A tryptophan in a surface loop was the landmark of the site, with an arginine beside it in the chain and tyrosines on nearby strands. It belonged to the gamma subunit of rhodocetin, a snaclec from the venom of Calloselasma rhodostoma, and the binder set against it was a nanobody of 120 residues. Every structure and outcome described here was computed, and none was tested by experiment.

Target sequence: FNCLPGWSAYDQHCYQAFNEPKTWDEAERFCTEQAKRGHLVSIGSDGEADFVAQLVTNNIKRPELYVWIGLRDRRKEQQCSSEWSMSASIIYVNWNTGESQMCQGLARWTGFRKWDYSDCQAKNPFVCKFPSEC

Starting nanobody: EVQLVESGGGLVQPGGSLTLSCAASGSVSNILMKAWYRQAPGKKRELVAEISKDVPPDYMDSVKGRFTISRDNAKNSVYLQMNSLRAEDTAVYYCAAVFRRGGGPPYLHWGQGTLVTVSS

Folding the sequences together gives this model.
């Protein structure tokens, strides 16, 4: 009842799957723009995993091997206790690590029920999540 | 490493049938998923059918009810039965496997392709 049109409700949160492939960073930014305290989906239970897998299966019509999820601790998914994203410019540190960052997604060969990692620069469909209330 | 070899392509009339085969050899225990893709002239390569251990086979919408993916684990082979073929099914068909190498992300490995032509 508390979700925007087109969003699906589960356990006090709202979810939507998006087909347009984006890098992990692009997808996270997109989710933050869709609703207050929106993020790439976090999954903290088998019930939530089943719900998200079904949502992906019903709504993602793309051939990609992954659907992006967010790697957030459940405690960090609390939208009312902010980690202030106040200054992206302060976080700018230009080390040449030479290592690709790995991001996590729902793996197609598991029916999108289990996670695996992929290059964060790969473009994949994704699922956004936000709390229905705070 | 995995090797994938396709066979069974050819010329067929509209409404006809054809069976594609893909034999896998090498490190076959590292394969997570098997699939058929196709690429028609001037189009992007697209996923046609897929099969994995724990997930039912799935198909692109335009081939549902006409194509069937199956496997024979004893022969390390995957098949694509194509029925009621149409001109728009003309393409090079590729066998593909999702293959894990060590601790890194899985890769999509490709066969060489086999041409299917549907023409009167």
């Amino acid at each position: 009842f508390n979700c925007l049109p087109g969003w699906s409700a589960y356990d006090q949160h709202c979810y939507q799957a998006f087909n347009e492939p984006k890098t992990w960073d692009e997808a996270e930014r997109f989710c933050t723009e869709q609703a207050k305290r929106g993020h790439l989906v976090s999954i903290g239970s088998d019930g939530e995993a089943d719900f998200v897998a079904q949502l992906v299966t019903n709504n993602i019509k793309r051939p990609e091997l992954y659907v992006w999820i967010g790697l957030r601790d459940r405690r960090k998914e609390q939208q009312c206790s902010s980690e202030w994203s106040m200054s992206a410019s302060i976080i700018y540190v230009n080390w040449n690590t030479g290592e690709s960052q790995m991001c996590q997604g729902l793996a197609r060969w598991t029916g999108f029920r289990k996670w695996d990692y992929s290059d964060c620069q790969a473009k994949n469909p994704f699922v956004c999540k936000f709390p229905s209330e705070c | 490493e995995v090797q994938l070899v396709e066979s069974g392509g050819g010329l067929v009339q509209p409404g006809g049938s054809l069976t594609l085969s893909c034999a896998a050899s090498g490190s076959v225990s590292n394969i997570l998923m098997k699939a058929w893709y196709r690429q028609a002239p001037g189009k992007k390569r697209e996923l046609v059918a897929e099969i994995s251990k724990d997930v039912p086979p799935d198909y692109m919408d335009s081939v549902k009810g006409r194509f069937t993916i199956s496997r024979d684990n004893a022969k390390n082979s995957v098949y694509l039965q194509m029925n009621s073929l149409r001109a728009e099914d003309t393409a090079v068909y590729y066998c593909a496997a999702v293959f894990r190498r060590g601790g890194g992300p899985p890769y999509l490995h490709w066969g060489q392709g086999t041409l299917v032509t549907v023409s009167s």

Residues were numbered sequentially along each chain, without an antibody scheme. In the starting model, binder Leu32 and Met33 of CDR1, Ser52 of CDR2, and Val98 and Pro106 of CDR3 gathered around target Trp109. Binder Glu50 formed a salt bridge with target Arg108, and binder Arg100 another with target Asp116. Each round applied mutations to the template, the best design up to that point.

The first round combined p.Ser52Ala in CDR2 with p.Pro106Ala and p.Leu108Glu in CDR3, and was predicted to be harmless but no help. Binder Ala52 still lay against target Trp109, without the serine's hydrogen bond to its backbone. Binder Ala106 gained a backbone hydrogen bond to target Tyr66, and binder Glu108 met target Leu65 in a shifted pose. Gains and losses may have cancelled. As with any tie, the template was kept.

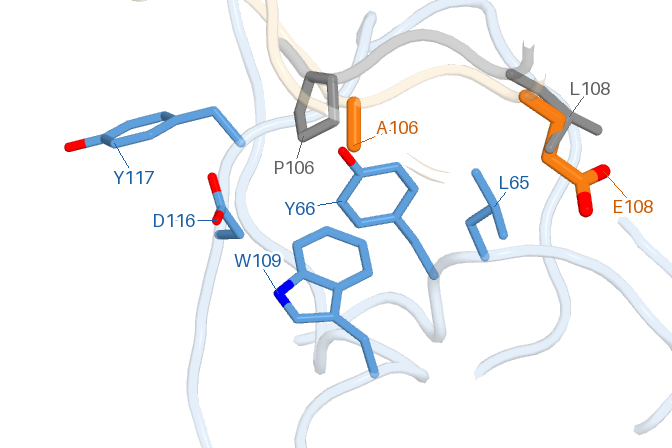
Mutations p.Pro106Ala and p.Leu108Glu with target Leu65, Tyr66 and Trp109, with old side chains in gray, new ones in orange and the target in blue. The close-ups each come from a single predicted structure, whose polar contacts are dashed; only those that persist from model to model count as bonds in the text.

Round two tested p.Pro105Leu alone, and the calculation was indifferent to it. The CDR3 proline had rested on target Met102 and Tyr117; leucine kept both and extended to target Ser118. This strand surface apparently accepted a larger aliphatic group without rewarding it.

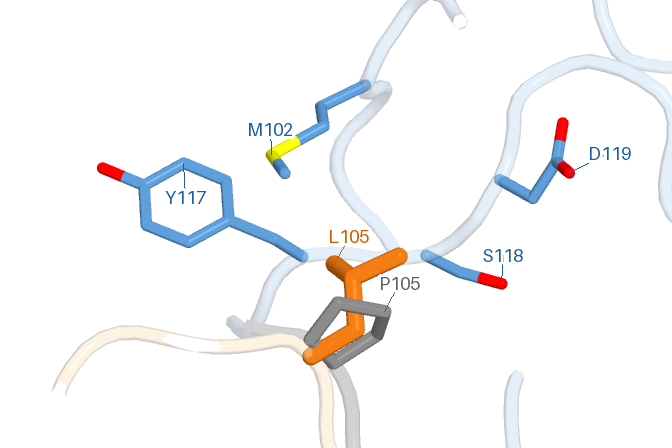
Mutation p.Pro105Leu beside target Met102, Tyr117 and Ser118.

In round three, p.Pro106Arg was computed to be neutral. The arginine stayed against target Trp109, added packing and a backbone hydrogen bond with target Tyr66, and paired with target Asp116. Binder Arg100, however, lost its bridge to that aspartate, and binder Met33 moved from target Trp109 to Leu65. The new charge seemed mainly to replace an existing ion pair.

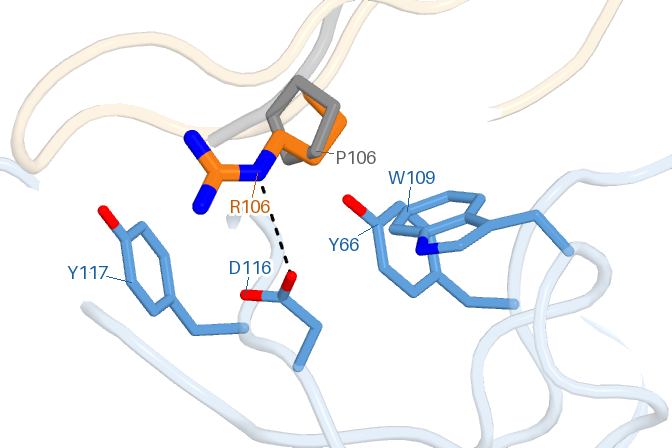
Mutation p.Pro106Arg with target Tyr66, Trp109 and Asp116.

Round four joined p.Val55Ile in CDR2 to p.Gly102Asp and p.Pro106Ala in CDR3, giving a predicted binder no better or poorer than the template. Binder Ala106 again bonded to target Tyr66 through its backbone, plausibly because alanine has the amide hydrogen that proline lacks. Binder Ile55 touched target Gly111 but gave up Thr110, binder Ser52 lost its packing against target Trp109, and the new aspartate found no lasting partner.

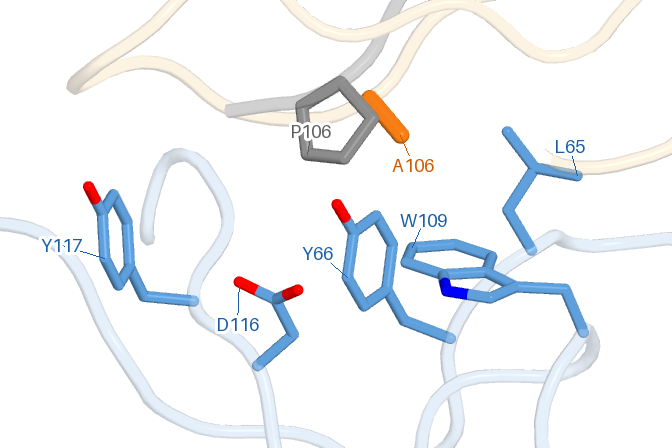
Mutation p.Pro106Ala with target Leu65, Tyr66 and Trp109.

The fifth round, p.Ser52Ala with p.Asp54Gly and p.Gly104Arg, left the prediction essentially unchanged. Binder position 54 in CDR2 made no stable contact before or after, and binder Arg104 made none where glycine had grazed target Tyr117. Binder Ala52 kept its place on target Trp109, suggesting again that the serine hydroxyl was dispensable.

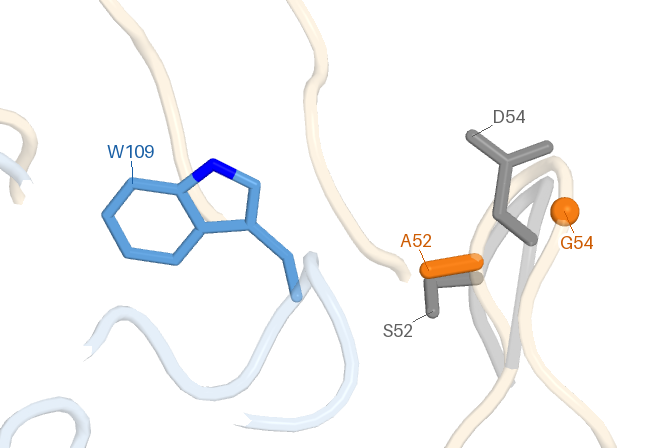
Mutations p.Ser52Ala and p.Asp54Gly with target Trp109.

Round six brought together p.Ser52Ala, p.Arg101Gly and p.Pro105Leu, a set predicted to be harmless. Binder Ala52 and Leu105 behaved as before, the first against target Trp109 and the second across target Met102, Tyr117 and Ser118. Binder Arg101 in CDR3 had held no regular partner, which may be why its removal carried no evident cost.

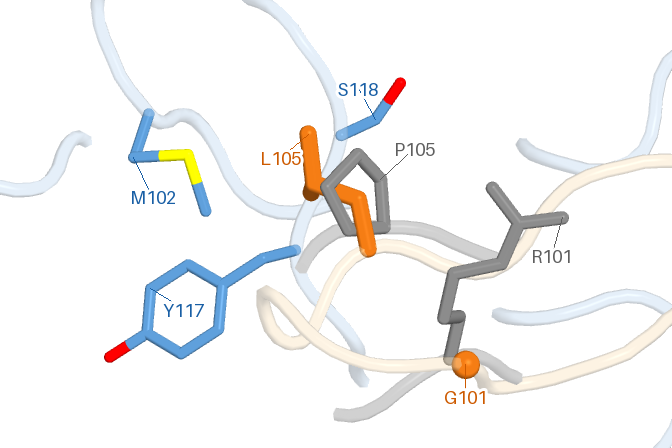
Mutations p.Pro105Leu and p.Arg101Gly with target Met102, Tyr117 and Ser118.

In round seven, p.Ser52Ala, p.Gly104Arg and p.Pro105Leu were neither favored nor disfavored. This time binder Arg104 engaged, lying over target Met102 and Tyr117 and forming a salt bridge with target Asp73, while binder Leu105 moved along to target Tyr117, Ser118 and Asp119. The arginine also came close to target Arg75, and repulsion between the like charges may have offset the bridge.

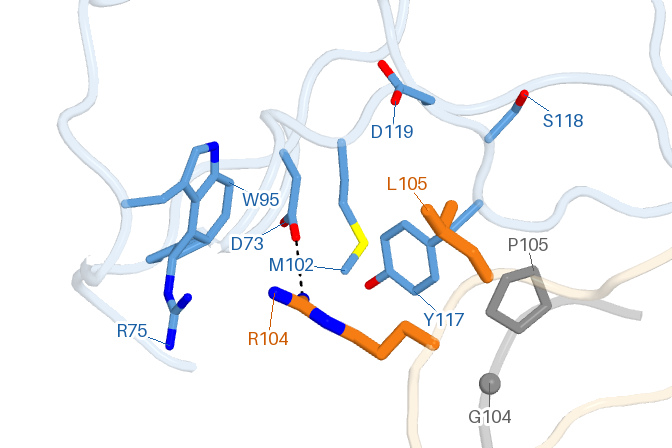
Mutations p.Gly104Arg and p.Pro105Leu among target Asp73, Arg75, Met102 and Tyr117.

Round eight introduced p.Glu50Tyr, p.Val98Ile and p.Arg100His, and was computed to be strongly unfavorable. In the template, binder Glu50 and Arg100 had paired with target Arg108 and Asp116, and binder Val98 had fitted against target Leu65 and Trp109. The variant could not be placed reliably and was dropped. Removing both charges while enlarging a residue next to the tryptophan was a plausible cause, but the blame could not be divided.

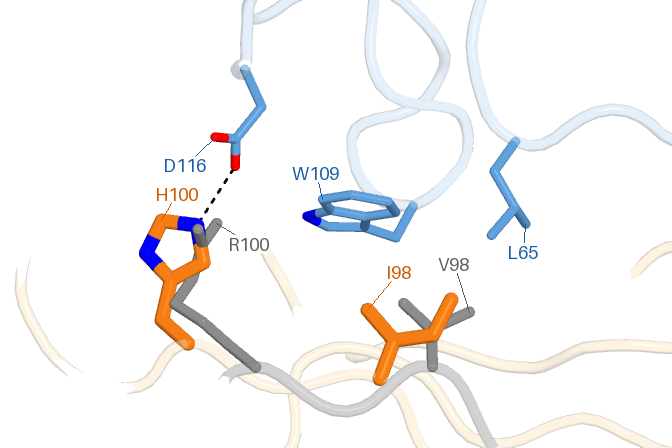
Mutations p.Val98Ile and p.Arg100His with target Leu65, Trp109 and Asp116.

The single mutation of round nine, p.Pro105Ile, made no appreciable difference to the calculation. Isoleucine retained target Met102, let go of Tyr117 and made a backbone hydrogen bond to target Glu77. In the framework, binder Tyr37 gained a hydrogen bond to the backbone of target Pro63, but binder Lys44 approached the similarly charged target Arg62.

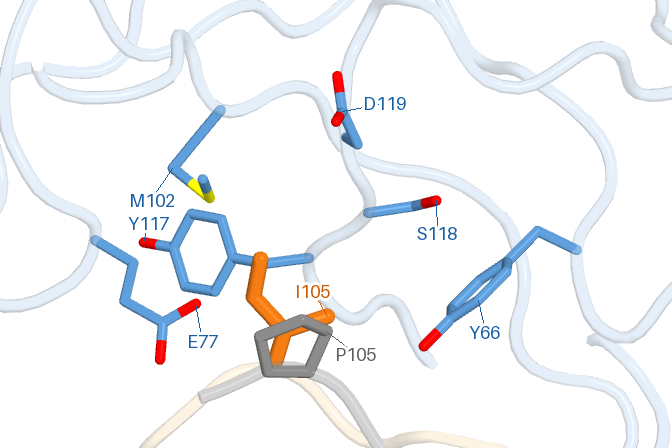
Mutation p.Pro105Ile with target Glu77, Met102 and Tyr117.

Round ten added p.Lys34Arg in CDR1 to p.Ser52Ala and p.Pro105Leu, and produced an equivalent predicted binder. Neither basic residue at binder position 34 settled on the target. The alanine and leucine repeated their usual contacts, and further packing, of binder Pro106 on target Tyr66 and binder Leu108 on target Leu65, brought no net advantage.

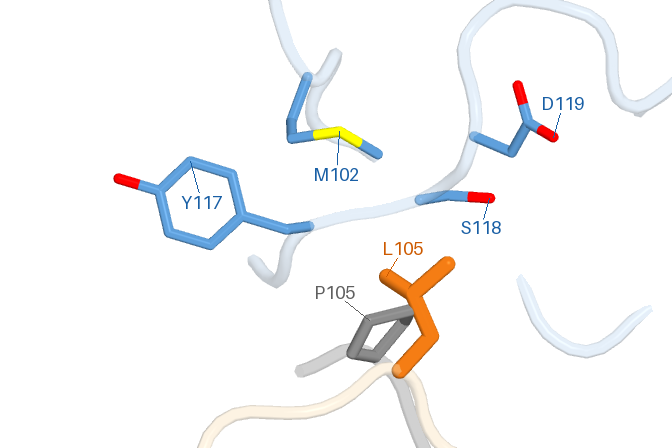
Mutation p.Pro105Leu with target Met102, Tyr117, Ser118 and Asp119.

In round eleven, p.Val55Asn, p.Gly103Ile and p.Gly104Val were together predicted to be harmless. Binder Asn55 kept target Thr110 and exchanged packing on Gly111 for a hydrogen bond to the backbone of target Trp109. Binder Ile103 lost the glycine's backbone bond to target Tyr117 and only brushed Met102, while binder Val104 found nothing to hold. Binder Pro106 gained a backbone bond to target Tyr66, so such a bond did not strictly require replacing proline.

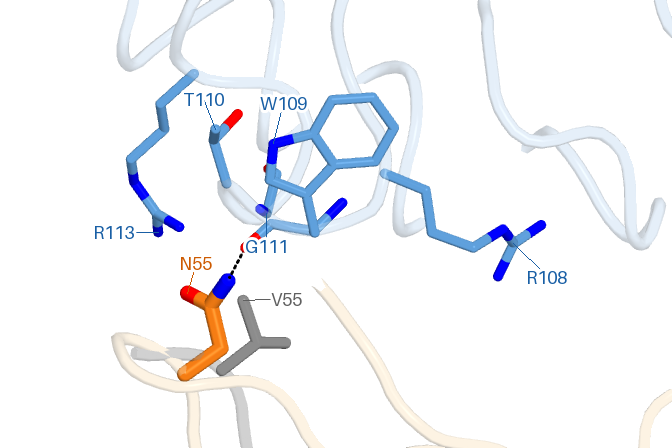
Mutation p.Val55Asn beside target Trp109, Thr110 and Gly111.

Round twelve comprised p.Met33Asp, p.Val55His and p.Pro106Ile, which the calculation heavily disfavored. The original residues had all lain on the target loop running from Arg108 to Gly111, with the methionine and proline against Trp109 itself. No trustworthy arrangement emerged for the variant, and the template stood. A carboxylate in place of methionine would be costly to bury against an indole ring, although either of the other mutations could also have disturbed the fit.

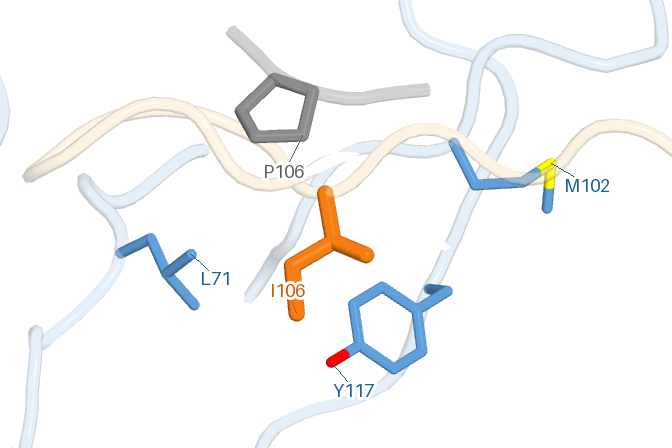
Mutation p.Pro106Ile with target Leu71, Met102 and Tyr117, the old binder superimposed on the new pose.

Round thirteen examined p.Ser52Val by itself, and gave a far poorer predicted binder. Serine had both touched target Trp109 and hydrogen-bonded to its backbone; with valine, the model found no dependable way to dock, and the mutation was rejected. Because alanine had repeatedly given up the same bond without evident penalty, the likelier fault was size. The space beside the tryptophan seemed too tight for a branched side chain.

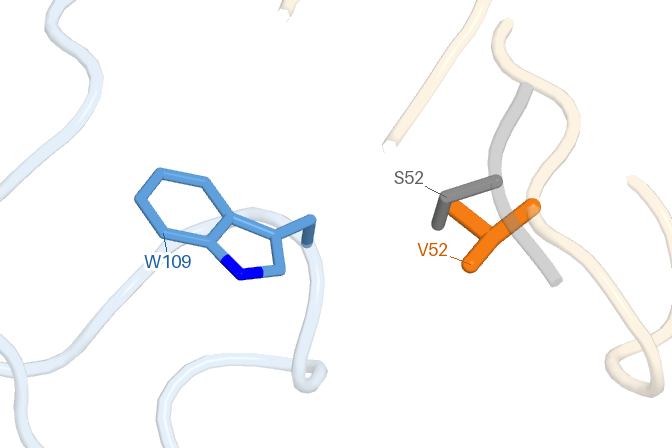
Mutation p.Ser52Val next to target Trp109.

Round fourteen combined p.Val55Ile, p.Gly102Pro and p.Pro106Ala, and was predicted to be slightly helpful. Binder Ala106 held target Trp109 and bonded to Tyr66, binder Ile55 kept only target Gly111, and binder Leu108 came to rest on target Leu65. The design differed from that of round four only in having proline instead of aspartate at binder position 102. Neither had a stable contact, so the small advantage may have come from stiffening CDR3. This design became the template.

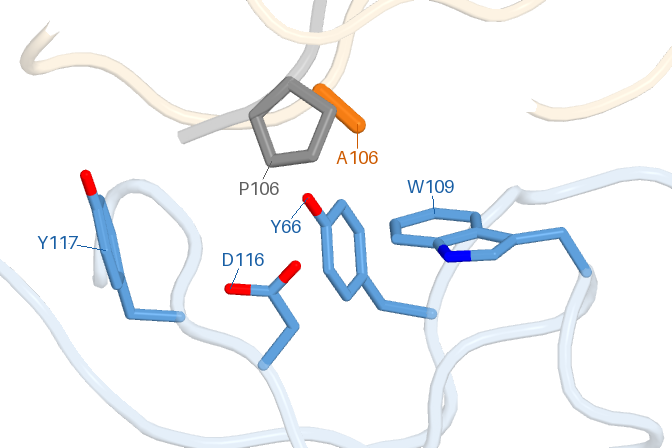
Mutation p.Pro106Ala with target Tyr66, Trp109, Asp116 and Tyr117.

In round fifteen, p.Leu108Glu alone was computed to be favorable, and was carried forward. The leucine had leaned on target Leu65, whereas the glutamate scarcely reached it, so the contacts did not explain the gain. An acid might have suited the positive charge of target Arg108, though no salt bridge appeared at this stage. The same mutation had been part of a tie in round one, so its value may have depended on the surrounding sequence.

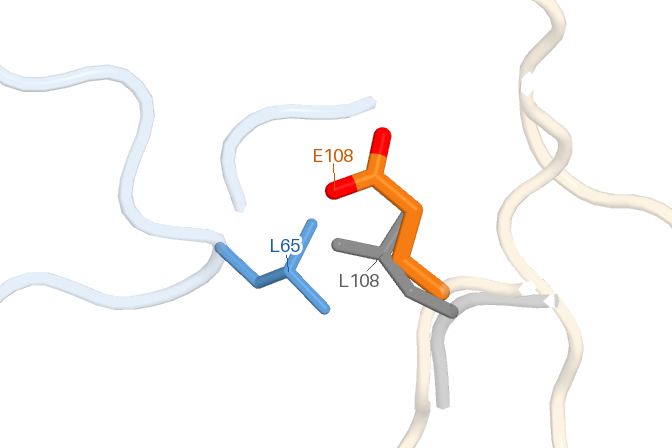
Mutation p.Leu108Glu with target Leu65.

Round sixteen applied p.Lys34Thr with the reversions p.Ile55Val and p.Ala106Pro, a set predicted to be harmful. Proline still touched target Trp109 and reached Asp116, but the backbone bond to target Tyr66 disappeared. Valine merely skimmed the loop where isoleucine, in this template, had rested on target Thr110, and binder Ser52 lost its hydrogen bond to target Trp109. These losses offered a reasonable explanation, though an indirect effect of binder Thr34 remained possible. The template was retained.

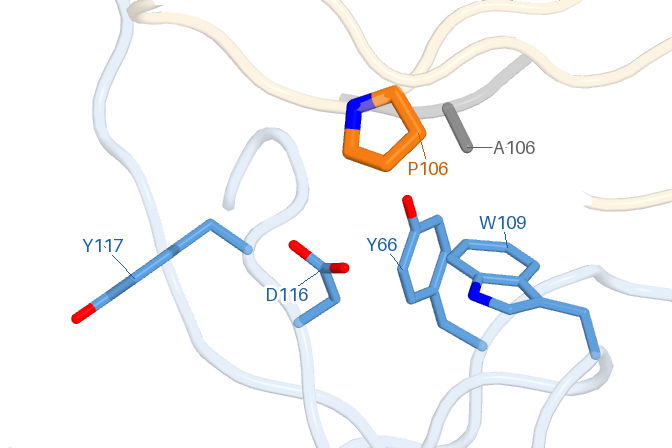
Mutation p.Ala106Pro with target Tyr66, Trp109 and Asp116.

The mutations of round seventeen, p.Ser52Ala, p.Phe99Ile and p.Gly103Asn, were favored by the calculation and entered the template. At binder position 52, a hydrogen bond to the backbone of target Trp109 gave way to packing against that residue. In CDR3, binder Ile99 had no persistent contact, like the phenylalanine before it, and binder Asn103 only grazed target Glu99. The gain came despite the loss of the bridge between binder Arg100 and target Asp116. A snugger fit at the tryptophan was conceivable, but no single mutation could be credited.

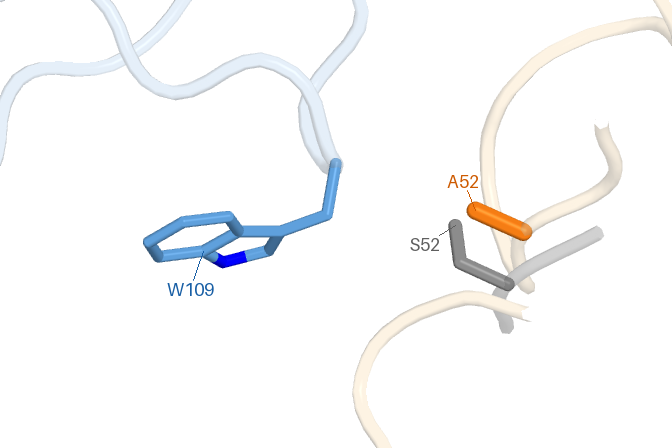
Mutation p.Ser52Ala next to target Trp109.

Round eighteen, with p.Lys34Thr, p.Gly104Arg and p.Pro105Leu, yielded a poorer predicted binder and was set aside. Binder Arg104 and Leu105 both lay on target Tyr117, and binder Arg100 regained target Asp116, but the contact of binder Pro105 with target Tyr66 was lost. That loss may have mattered, since leucine had been tolerated when the proline sat elsewhere. Binder Thr34 was also suspect: although it had no stable contact, it had now appeared in two disfavored sets.

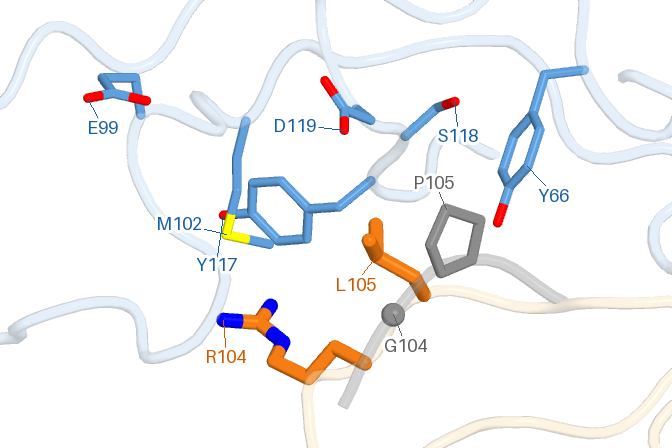
Mutations p.Pro105Leu and p.Gly104Arg with target Tyr66, Tyr117 and Ser118.

Round nineteen tried p.Asn103Tyr, which was computed to be neutral. Where asparagine had made glancing contact with target Glu99, the aromatic ring settled on target Ile91, and binder Arg100 again paired with target Asp116. These additions seemed to count for little, and the template did not change.

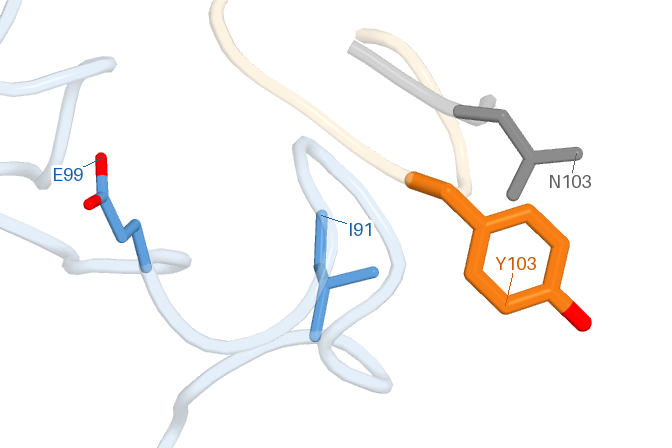
Mutation p.Asn103Tyr with target Ile91 and Glu99.

The best design overall was therefore that of round seventeen, carrying p.Ser52Ala, p.Val55Ile, p.Phe99Ile, p.Gly102Pro, p.Gly103Asn, p.Pro106Ala and p.Leu108Glu. It was a far better predicted binder than the starting nanobody, and its interface was modelled with moderate confidence.

Final nanobody: EVQLVESGGGLVQPGGSLTLSCAASGSVSNILMKAWYRQAPGKKRELVAEIAKDIPPDYMDSVKGRFTISRDNAKNSVYLQMNSLRAEDTAVYYCAAVIRRPNGPAYEHWGQGTLVTVSS

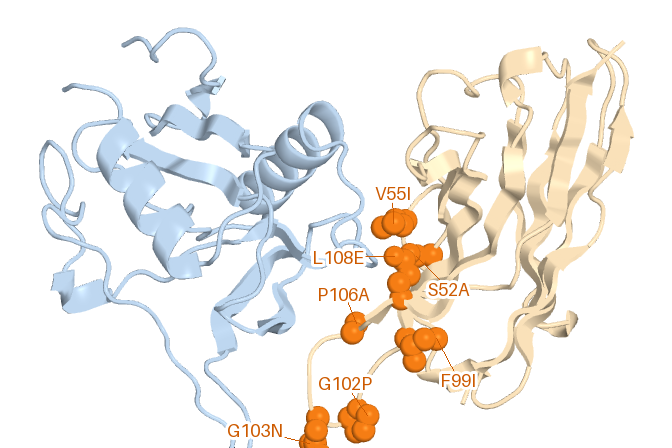
The whole final complex, with the target in pale blue, the binder in pale orange and the side chains that differ from the start as orange spheres.

What the predictions favored against this target was a close, largely nonpolar enclosure of its Trp109, supplied by binder Leu32, Met33, Ala52, Val98 and Ala106, with binder Ile55 covering the adjoining target Thr110 and Gly111. Binder position 52 called for a small side chain, serine or alanine. At binder position 106, alanine consistently came with a backbone hydrogen bond to target Tyr66, although that bond did not ensure a gain, and binder Pro105 ended against target Tyr66 and Ser118. Target Arg108 was best met by acidic and polar groups: in the final model it formed salt bridges with binder Glu50 and Glu108 and a hydrogen bond with binder Tyr37.

The clearest thing to avoid was branched bulk at binder position 52. The predictions also disfavored sets that removed the charges at binder positions 50 and 100 together, put an acid at 33, or placed threonine at 34, though none of these changes was tested alone. Larger side chains at binder positions 103 to 105 often found new partners without improving the prediction, and the salt bridge to target Asp116 appeared dispensable. The calculations favored a close fit around the target's tryptophan, and acidic partners for its neighboring arginine, over extra contacts at the rim.